An arginine on a strand of the target, with a second arginine in the loop just beyond, marked a site that also spanned neighboring helices. The target was a LysR family transcriptional regulator from Actinomycetes, possibly a single domain of it, and the binder was an antibody Fv. Nothing was measured in the lab; structures and outcomes alike were computed.

Target sequence: MDTRKLKYFLAVVDHDGFNRAAEHLLIAQPSLSQTIASLEKDLGVPLFHRIGRRAILSEAGKELVGPARLVMRDLDAAQSAVQALRGVRSGRLDITTMPSPGI

Starting Fv: VH: EVQLVESGGGLVQPGGSLRLSCAASGFTDSSPDFHWVRQAPGKGLEWVASIYTEDGYTSYADSVKGRFTISADTSKNTAYLQMNSLRAEDTAVYYCARDRYDGGYGAAYSDDDYFHYWGQGTLVTVSS VL: DIQMTQSPSSLSASVGDRVTITCRASQSIGLSLAWYQQKPGKAPKLLIYSASFLQSGVPSRFSGSRSGTDFTLTISSLQPEDFATYYCQQSDGETITFGQGTKVEIK

Predicted structure:
């Protein structure tokens, strides 16, 4: 299980299906399906069920959404902390991560 | 080795009924989908109905709603199309079709249906 | 319902020609498009799914592409066995719809 697989899982959730998620991610739909398949193998449970022509979240899929979002948020926070240190330590303000006044 | 075989076509008068069958063999999935697609002589393809056996969900083209009923018997790996109140415009070759779905983990469902497998069709003629 | 406008309705071409066939969807369908080939008296055969993915056993001279709601089937060098009718199909909406078909005939 890695952060790429969680990102792809959340894209399926956020865009209401595999077709729209693949479009958003700029990848082939079979590649997205294979990545979700790999995540399901890592976890040992299905994350989606087919209801009619739609893939909907399983109970395990519903439980994963919250933790997956936290992982993605914490990844962003870690990257931002390092970038903020570069700005402060270098004394240069020409990067896009310029400090802002707290209001 | 994968095969779909339609049966039950024939000549029927307007207002009559027919029941089509689609027998599937060589498939290993536990939650098959079945679709009916028809083609009137000299015309294009028209989707008619679908059934998804995992939850029993069905859908129909507007042209057949209220007159046709799709069903399946998963123990026989067979789908049916009950056609009532038949009209001349229902005259067509009726194909059974299925998507490729392999089940289990990693068979993340697509929200698309693509007809990977087709039968050879059965002719229904609605004529006085 | 999502309408699929397929063009041309027919075309004449010679062996070796590059042939293109277009489908336009009446609304966004993402990548939810397939292409089928049908010969007289036969069931349709899937060529392309998910807009651009070649079905197993289909020759590499067939390709599919998308630009917005416009989808194109291309045959790079037409062969004698490619004279057939071609259909696009979408399944993004609540119903499944086909284009009207394109008959490819020998010139």
């Amino acid at each position: 299980m890695d952060t790429r697989k969680l990102k792809y899982f959340l894209a399926v959730v956020d865009h209401d299906g595999f077709n729209r998620a693949a479009e958003h991610l700029l990848i082939a739909q079979p590649s997205l399906s294979q990545t979700i398949a790999s995540l399901e193998k890592d976890l040992g449970v299905p994350l989606f069920h087919r209801i009619g022509r739609r893939a909907i979240l399983s109970e395990a899929g519903k439980e994963l959404v919250g933790p997956a979002r936290l992982v993605m948020r914490d990844l962003d926070a870690a990257q931002s902390a390092v970038q903020a240190l570069r700005g402060v330590r270098s004394g240069r303000l020409d990067i896009t991560t310029m400090p802002s006044p707290g209001i | 080795e994968v095969q779909l075989v339609e049966s039950g076509g024939g000549l029927v008068q307007p207002g009559g009924s027919l029941r089509l069958s689609c027998a599937a063999s060589g498939f290993t999935d536990s939650s098959p989908d079945f679709h009916w697609v028809r083609q009137a002589p000299g015309k294009g393809l028209e989707w008619v109905a679908s059934i998804y056996t995992e939850d029993g969900y069905t859908s129909y083209a507007d042209s057949v709603k209220g007159r046709f009923t799709i069903s399946a018997d998963t123990s026989k790996n067979t789908a049916y199309l009950q056609m009532n109140s038949l009209r001349a415009e229902d005259t067509a070759v009726y194909y059974c079709a299925r998507d490729r779905y392999d089940g289990g983990y990693g068979a993340a469902y697509s929200d698309d249906d693509y007809f990977h497998y087709w039968g050879q069709g059965t002719l229904v003629t609605v004529s006085s | 319902d999502i309408q699929m406008t397929q063009s041309p309705s027919s075309l004449s071409a010679s062996v070796g020609d590059r042939v293109t066939i277009t489908c336009r969807a009446s609304q966004s369908i993402g990548l939810s498009l397939a292409w089928y080939q049908q010969k007289p008296g036969k069931a349709p055969k899937l060529l392309i799914y998910s807009a651009s993915f070649l079905q197993s056993g289909v020759p590499s001279r067939f390709s599919g592409s998308r630009s917005g709601t416009d989808f194109t089937l291309t045959i790079s060098s037409l062969q004698p066995e490619d004279f057939a009718t071609y259909y696009c199909q979408q399944s993004d909406g609540e119903t499944i719809t086909f284009g009207q078909g394109t008959k490819v005939e020998i010139k």

HC and LC mark the binder's heavy and light chains, each numbered sequentially, and residues without a prefix belong to the target. Each step was compared with the parent sequence, the best design up to that point. The starting Fv had no reliable predicted pose.

HC D99N, in CDR-H3, was expected to hurt. The substitution removed a negative charge while keeping the side chain's shape, but neither version docked reliably, so contacts could not explain the result.

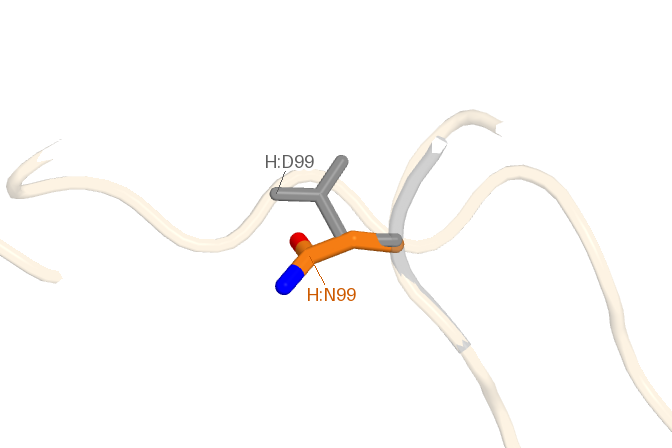
HC D99N with the old binder laid onto the new pose and no target residue near enough to draw; close-ups show old side chains in gray, new ones in orange and target residues in blue. Only one of the repeated predictions is pictured each time, with dashes for its possible hydrogen bonds; the text counts only contacts that most of the models share.

For HC D55S, in CDR-H2, no real change was expected. Trading the acid for a small hydroxyl left the pose uncertain, and the substitution was set aside.

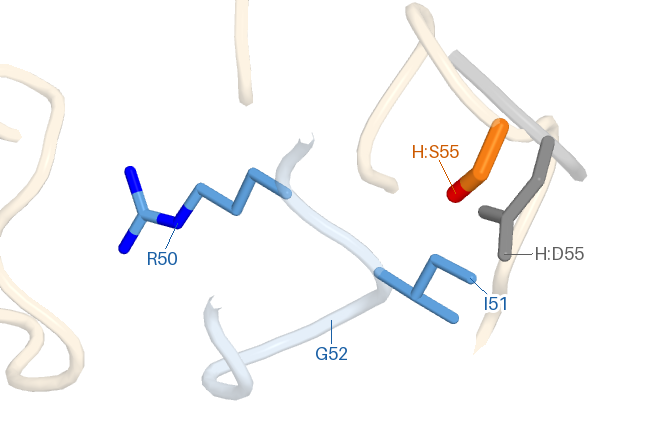
HC D55S with target R50, I51 and G52.

HC Y105I, in CDR-H3, was expected to make little difference. A branched aliphatic side chain settled the pose no better than the aromatic ring had, and the parent sequence stayed.

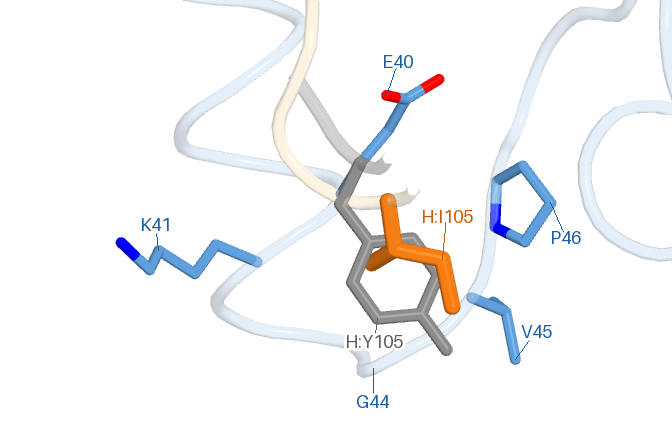
HC Y105I with target E40, K41, G44, V45 and P46.

In CDR-L2, LC F53I came out about neutral. One hydrophobic residue replaced another, with no dependable contacts to compare.

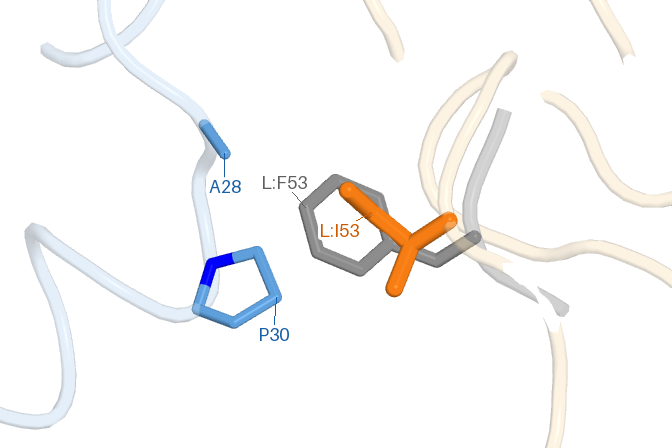
LC F53I with target A28 and P30.

LC S32L, in CDR-L1, was expected to hurt. Leucine was bulkier than serine and lacked its hydroxyl, but with the pose unresolved the cause remained unknown.

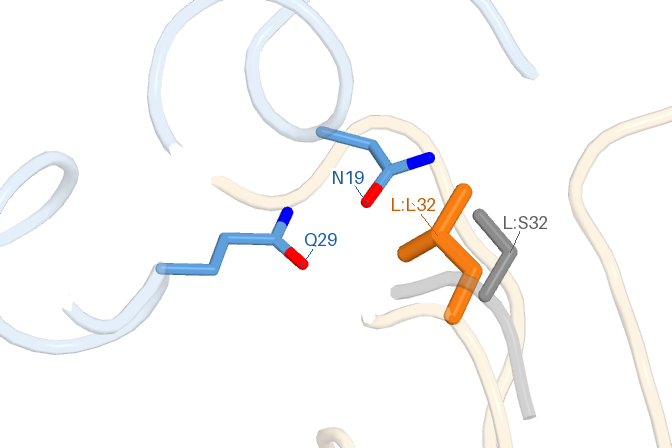
LC S32L with target N19 and Q29.

In the same loop, LC G30A was expected to help, and it entered the parent sequence. A credible pose now appeared, with the alanine resting against the helical residues R20 and E23. Its methyl group may have supplied a little packing while making the loop less flexible than glycine had.

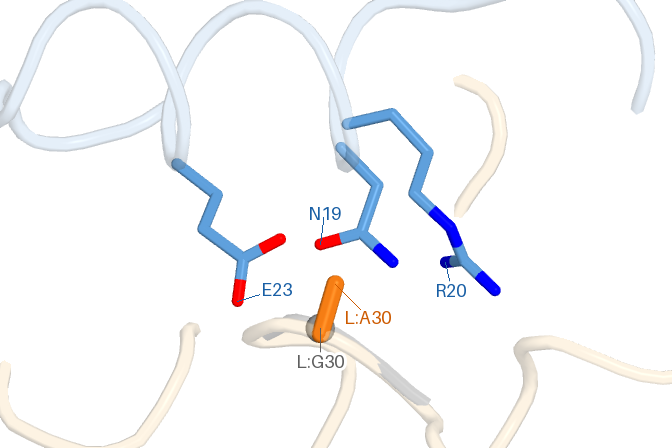
LC G30A with target N19, R20 and E23.

HC D112T, in CDR-H3, was also expected to help and was kept. The aspartate had packed against N19; threonine did so too, and added packing and a hydrogen bond with Q29. A small, uncharged polar residue seemed to suit these amide side chains, although HC Y109 gave up a hydrogen bond to the F48 backbone.

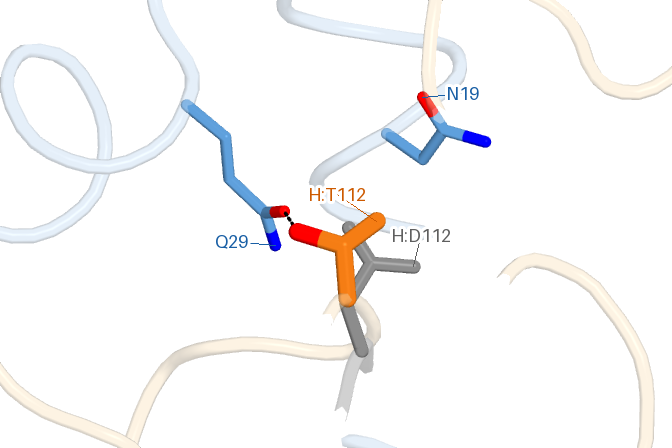
HC D112T with target N19 and Q29.

LC D92Y, in CDR-L3, was expected to hurt badly. The aspartate had made a hydrogen bond to N19 and a salt bridge with R20, and with tyrosine the design no longer docked reliably. A compact acid probably anchored this polar patch in a way that a large neutral ring could not.

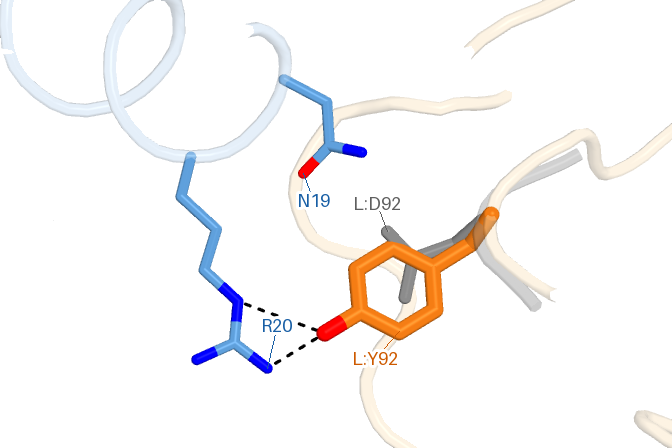
LC D92Y with target N19 and R20.

The next step combined HC D55S/Y105I/A107G with LC F53V. It was expected to help greatly, and all four substitutions were carried forward. HC Y105 had made no consistent contact, whereas isoleucine lay against E40, G44, V45 and P46, a partly nonpolar surface suited to an aliphatic side chain. HC A107 had grazed R50, and the glycine instead grazed E40, P46 and F48. Its neighbor HC A108 gained a backbone-to-backbone hydrogen bond with F48 and packing against F48 and H49, joining CDR-H3 to the target's strand.

Meanwhile, LC V53 sat on P30, where the phenylalanine had lain on I27 and A28. HC S55 only brushed R50, I51 and G52, without the aspartate's hydrogen bond to the G52 backbone. HC S110 lost its hydrogen bond to Q29, HC T112 its packing on Q29, and HC Y52 its packing on R50. No single substitution could be credited, and HC D55S and HC Y105I had each been neutral alone in the starting Fv.

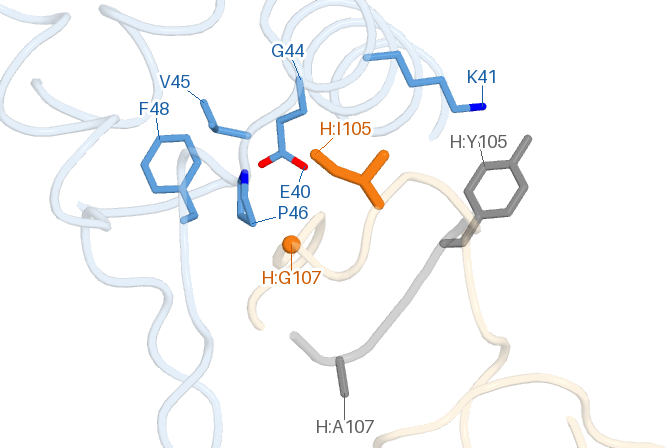
HC Y105I/A107G with target E40, K41, G44, V45, P46 and F48, the old binder laid onto the new pose.

With LC A30Y, the change was expected to hurt a great deal. Alanine had packed against N19, R20 and E23, while tyrosine kept only the latter two. Hydrogen bonds from the LC S28 backbone to R20 and from the HC Y109 backbone to Q29 also disappeared. Together with the glycine result, this suggested a snug spot with room for a methyl group but not a ring.

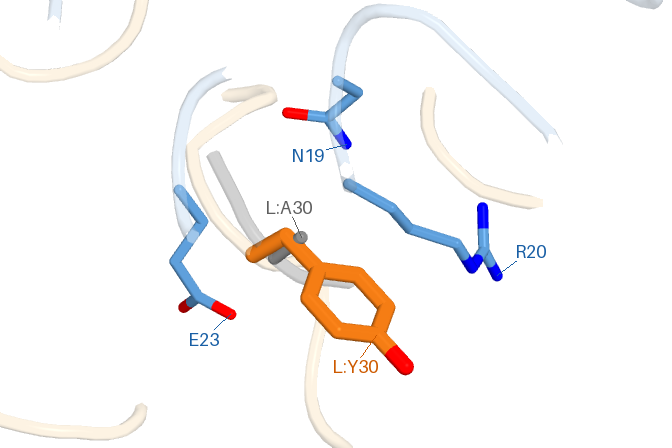
LC A30Y with target N19, R20 and E23.

LC S91G, in CDR-L3, was expected to hurt considerably. Both residues made only glancing contact with R53, so their own contacts did not explain it. Elsewhere, HC A108 lost its bond and packing with F48, and HC Y52 lost its hydrogen bond to R53, despite new contacts at E40, K41 and R50. Serine may have helped hold the neighboring loops in place.

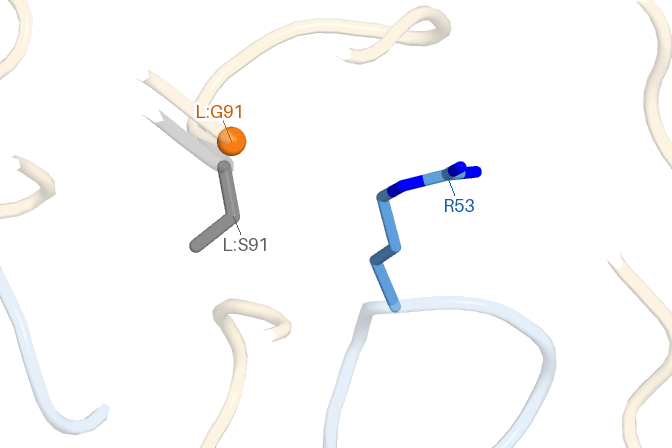
LC S91G with target R53.

HC T112Y was expected to hurt severely. Threonine had packed on N19 and hydrogen-bonded to R50 through its backbone; tyrosine merely skimmed R50 and R53. HC A108 came away from the strand, and gains that included a salt bridge between HC D99 and R50 did not compensate. The ring was probably too large for this position.

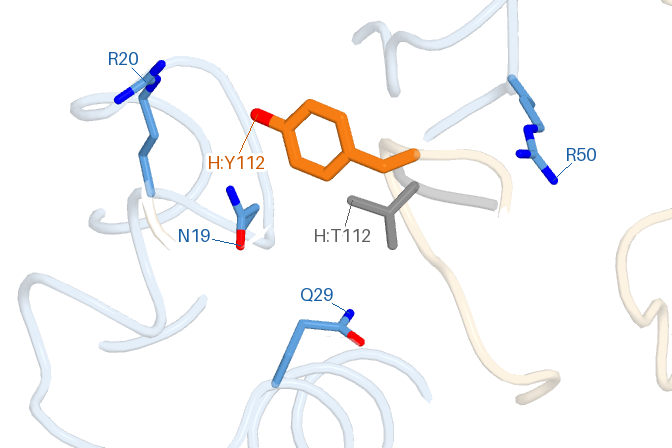
HC T112Y with target N19, R20, Q29 and R50.

The framework substitution LC Y49I was expected to hurt. Tyrosine had packed against P30, as aromatic rings often do with proline, and the shorter isoleucine hardly reached it. CDR-H3 contacts changed too: HC S110 regained its bond to Q29, but HC I105 left E40, and the backbone bonds from HC A108 to F48 and HC Y109 to Q29 were lost.

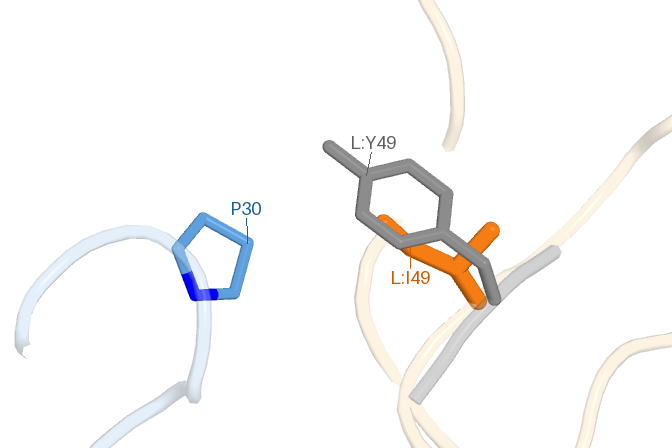
LC Y49I with target P30.

HC Y57F/I105E/D113V with LC G93V was expected to hurt markedly. HC E105 abandoned the isoleucine's patch, perhaps repelled by E40. HC V113 still packed on R53 but could not make the aspartate's salt bridges with R50 and R53. In CDR-H2, HC F57 kept G52 and lost I51, while LC V93 retained the backbone bond to R53. HC A108 again left the strand. The charge changes were plausible causes, though neither was tested alone.

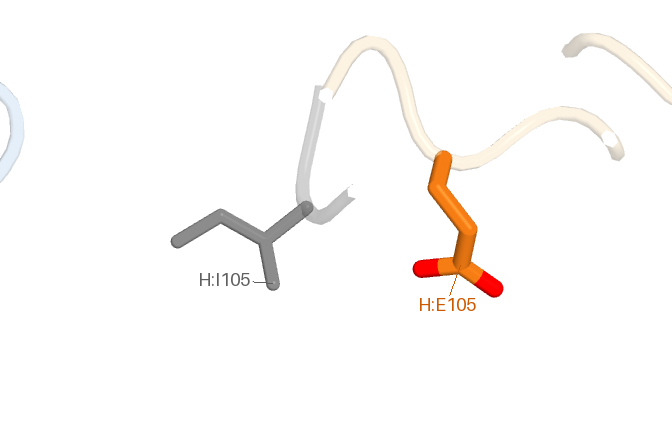
HC I105E with the old binder laid onto the new pose and no target residue near enough to draw.

Combining HC G104R/A108L with LC I29Q/S50F was expected to hurt heavily. No reliable pose remained. In the parent sequence, HC A108 had fitted against F48, H49 and R50, and the LC I29 backbone had bonded to N19; HC G104 had no regular partner, and LC S50 only brushed Q29. Added bulk may have crowded the interface, but the blame could not be assigned.

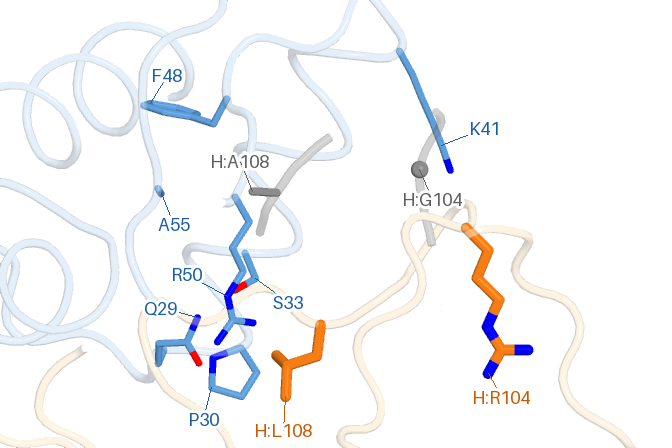
HC G104R/A108L with target Q29, P30, S33, K41, F48, R50 and A55, the variant laid onto the earlier design's pose.

HC I105P/G107L/T112G with LC S91G was expected to hurt substantially. HC P105 kept only a slight touch on E40, and HC L107 made no lasting contact. HC G112 lost the backbone bond to R50 and just grazed N19 and R53, while LC G91, like the serine, scarcely met R53. The HC A108 bond to F48 broke. Rearranging proline and glycine probably reshaped CDR-H3, but LC S91G had already been very damaging alone.

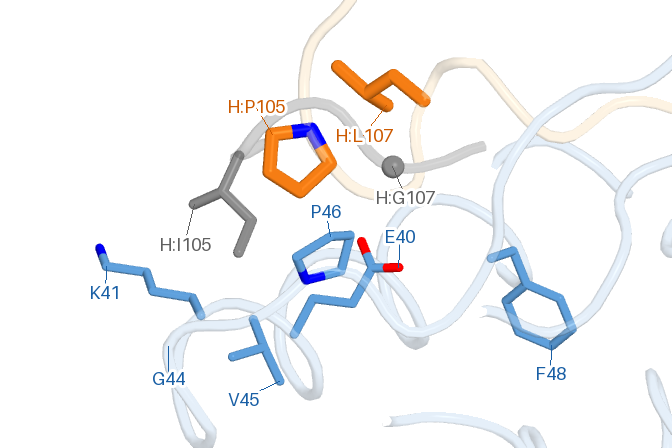
HC I105P/G107L with target E40, K41, G44, V45, P46 and F48.

The best design overall carried HC D55S/Y105I/A107G/D112T and LC G30A/F53V. It was predicted to be far better than the start, although its modelled interface was only moderately certain.

Final Fv: VH: EVQLVESGGGLVQPGGSLRLSCAASGFTDSSPDFHWVRQAPGKGLEWVASIYTESGYTSYADSVKGRFTISADTSKNTAYLQMNSLRAEDTAVYYCARDRYDGGIGGAYSDTDYFHYWGQGTLVTVSS VL: DIQMTQSPSSLSASVGDRVTITCRASQSIALSLAWYQQKPGKAPKLLIYSASVLQSGVPSRFSGSRSGTDFTLTISSLQPEDFATYYCQQSDGETITFGQGTKVEIK

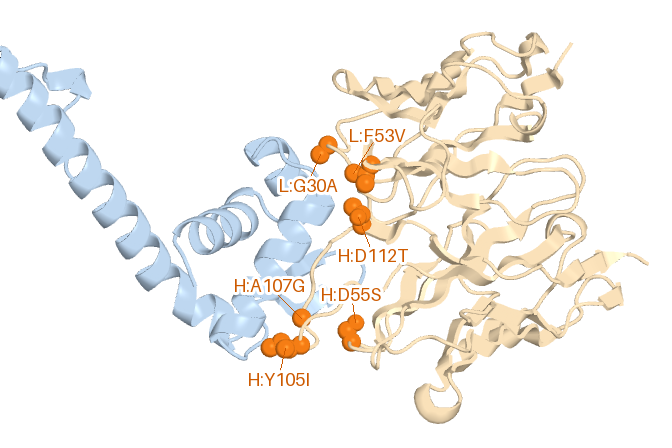
The whole final complex, with the target in pale blue, the binder in pale orange and side chains that differ from the start as orange spheres.

Against this target, the predictions favored a CDR-H3 lying along the F48–R50 strand, with a small residue at HC A108 pairing with the F48 backbone. That bond was missing from most of the later unfavorable variants. Nearby, HC I105 gave aliphatic cover to the E40–P46 patch, and HC Y109 lay along the helix at S33, I36, A37 and E40. Acids met the arginines, HC D113 at R50 and R53 and LC D92 at R20, while the framework residue LC R66 paired with E23.

Around N19, the models favored small side chains at LC A30 and HC T112, alongside backbone hydrogen bonds from CDR-L1. They also favored an aromatic LC Y49 against P30 and serine at LC position 91. The changes to avoid were bulky rings at LC 30, LC 92 and HC 112, glycine at LC 91, and loss of the LC Y49 ring. Removing the acid at HC 113, enlarging HC 108 and placing an acid or proline at HC 105 also looked unfavorable, though these were tested only in combinations.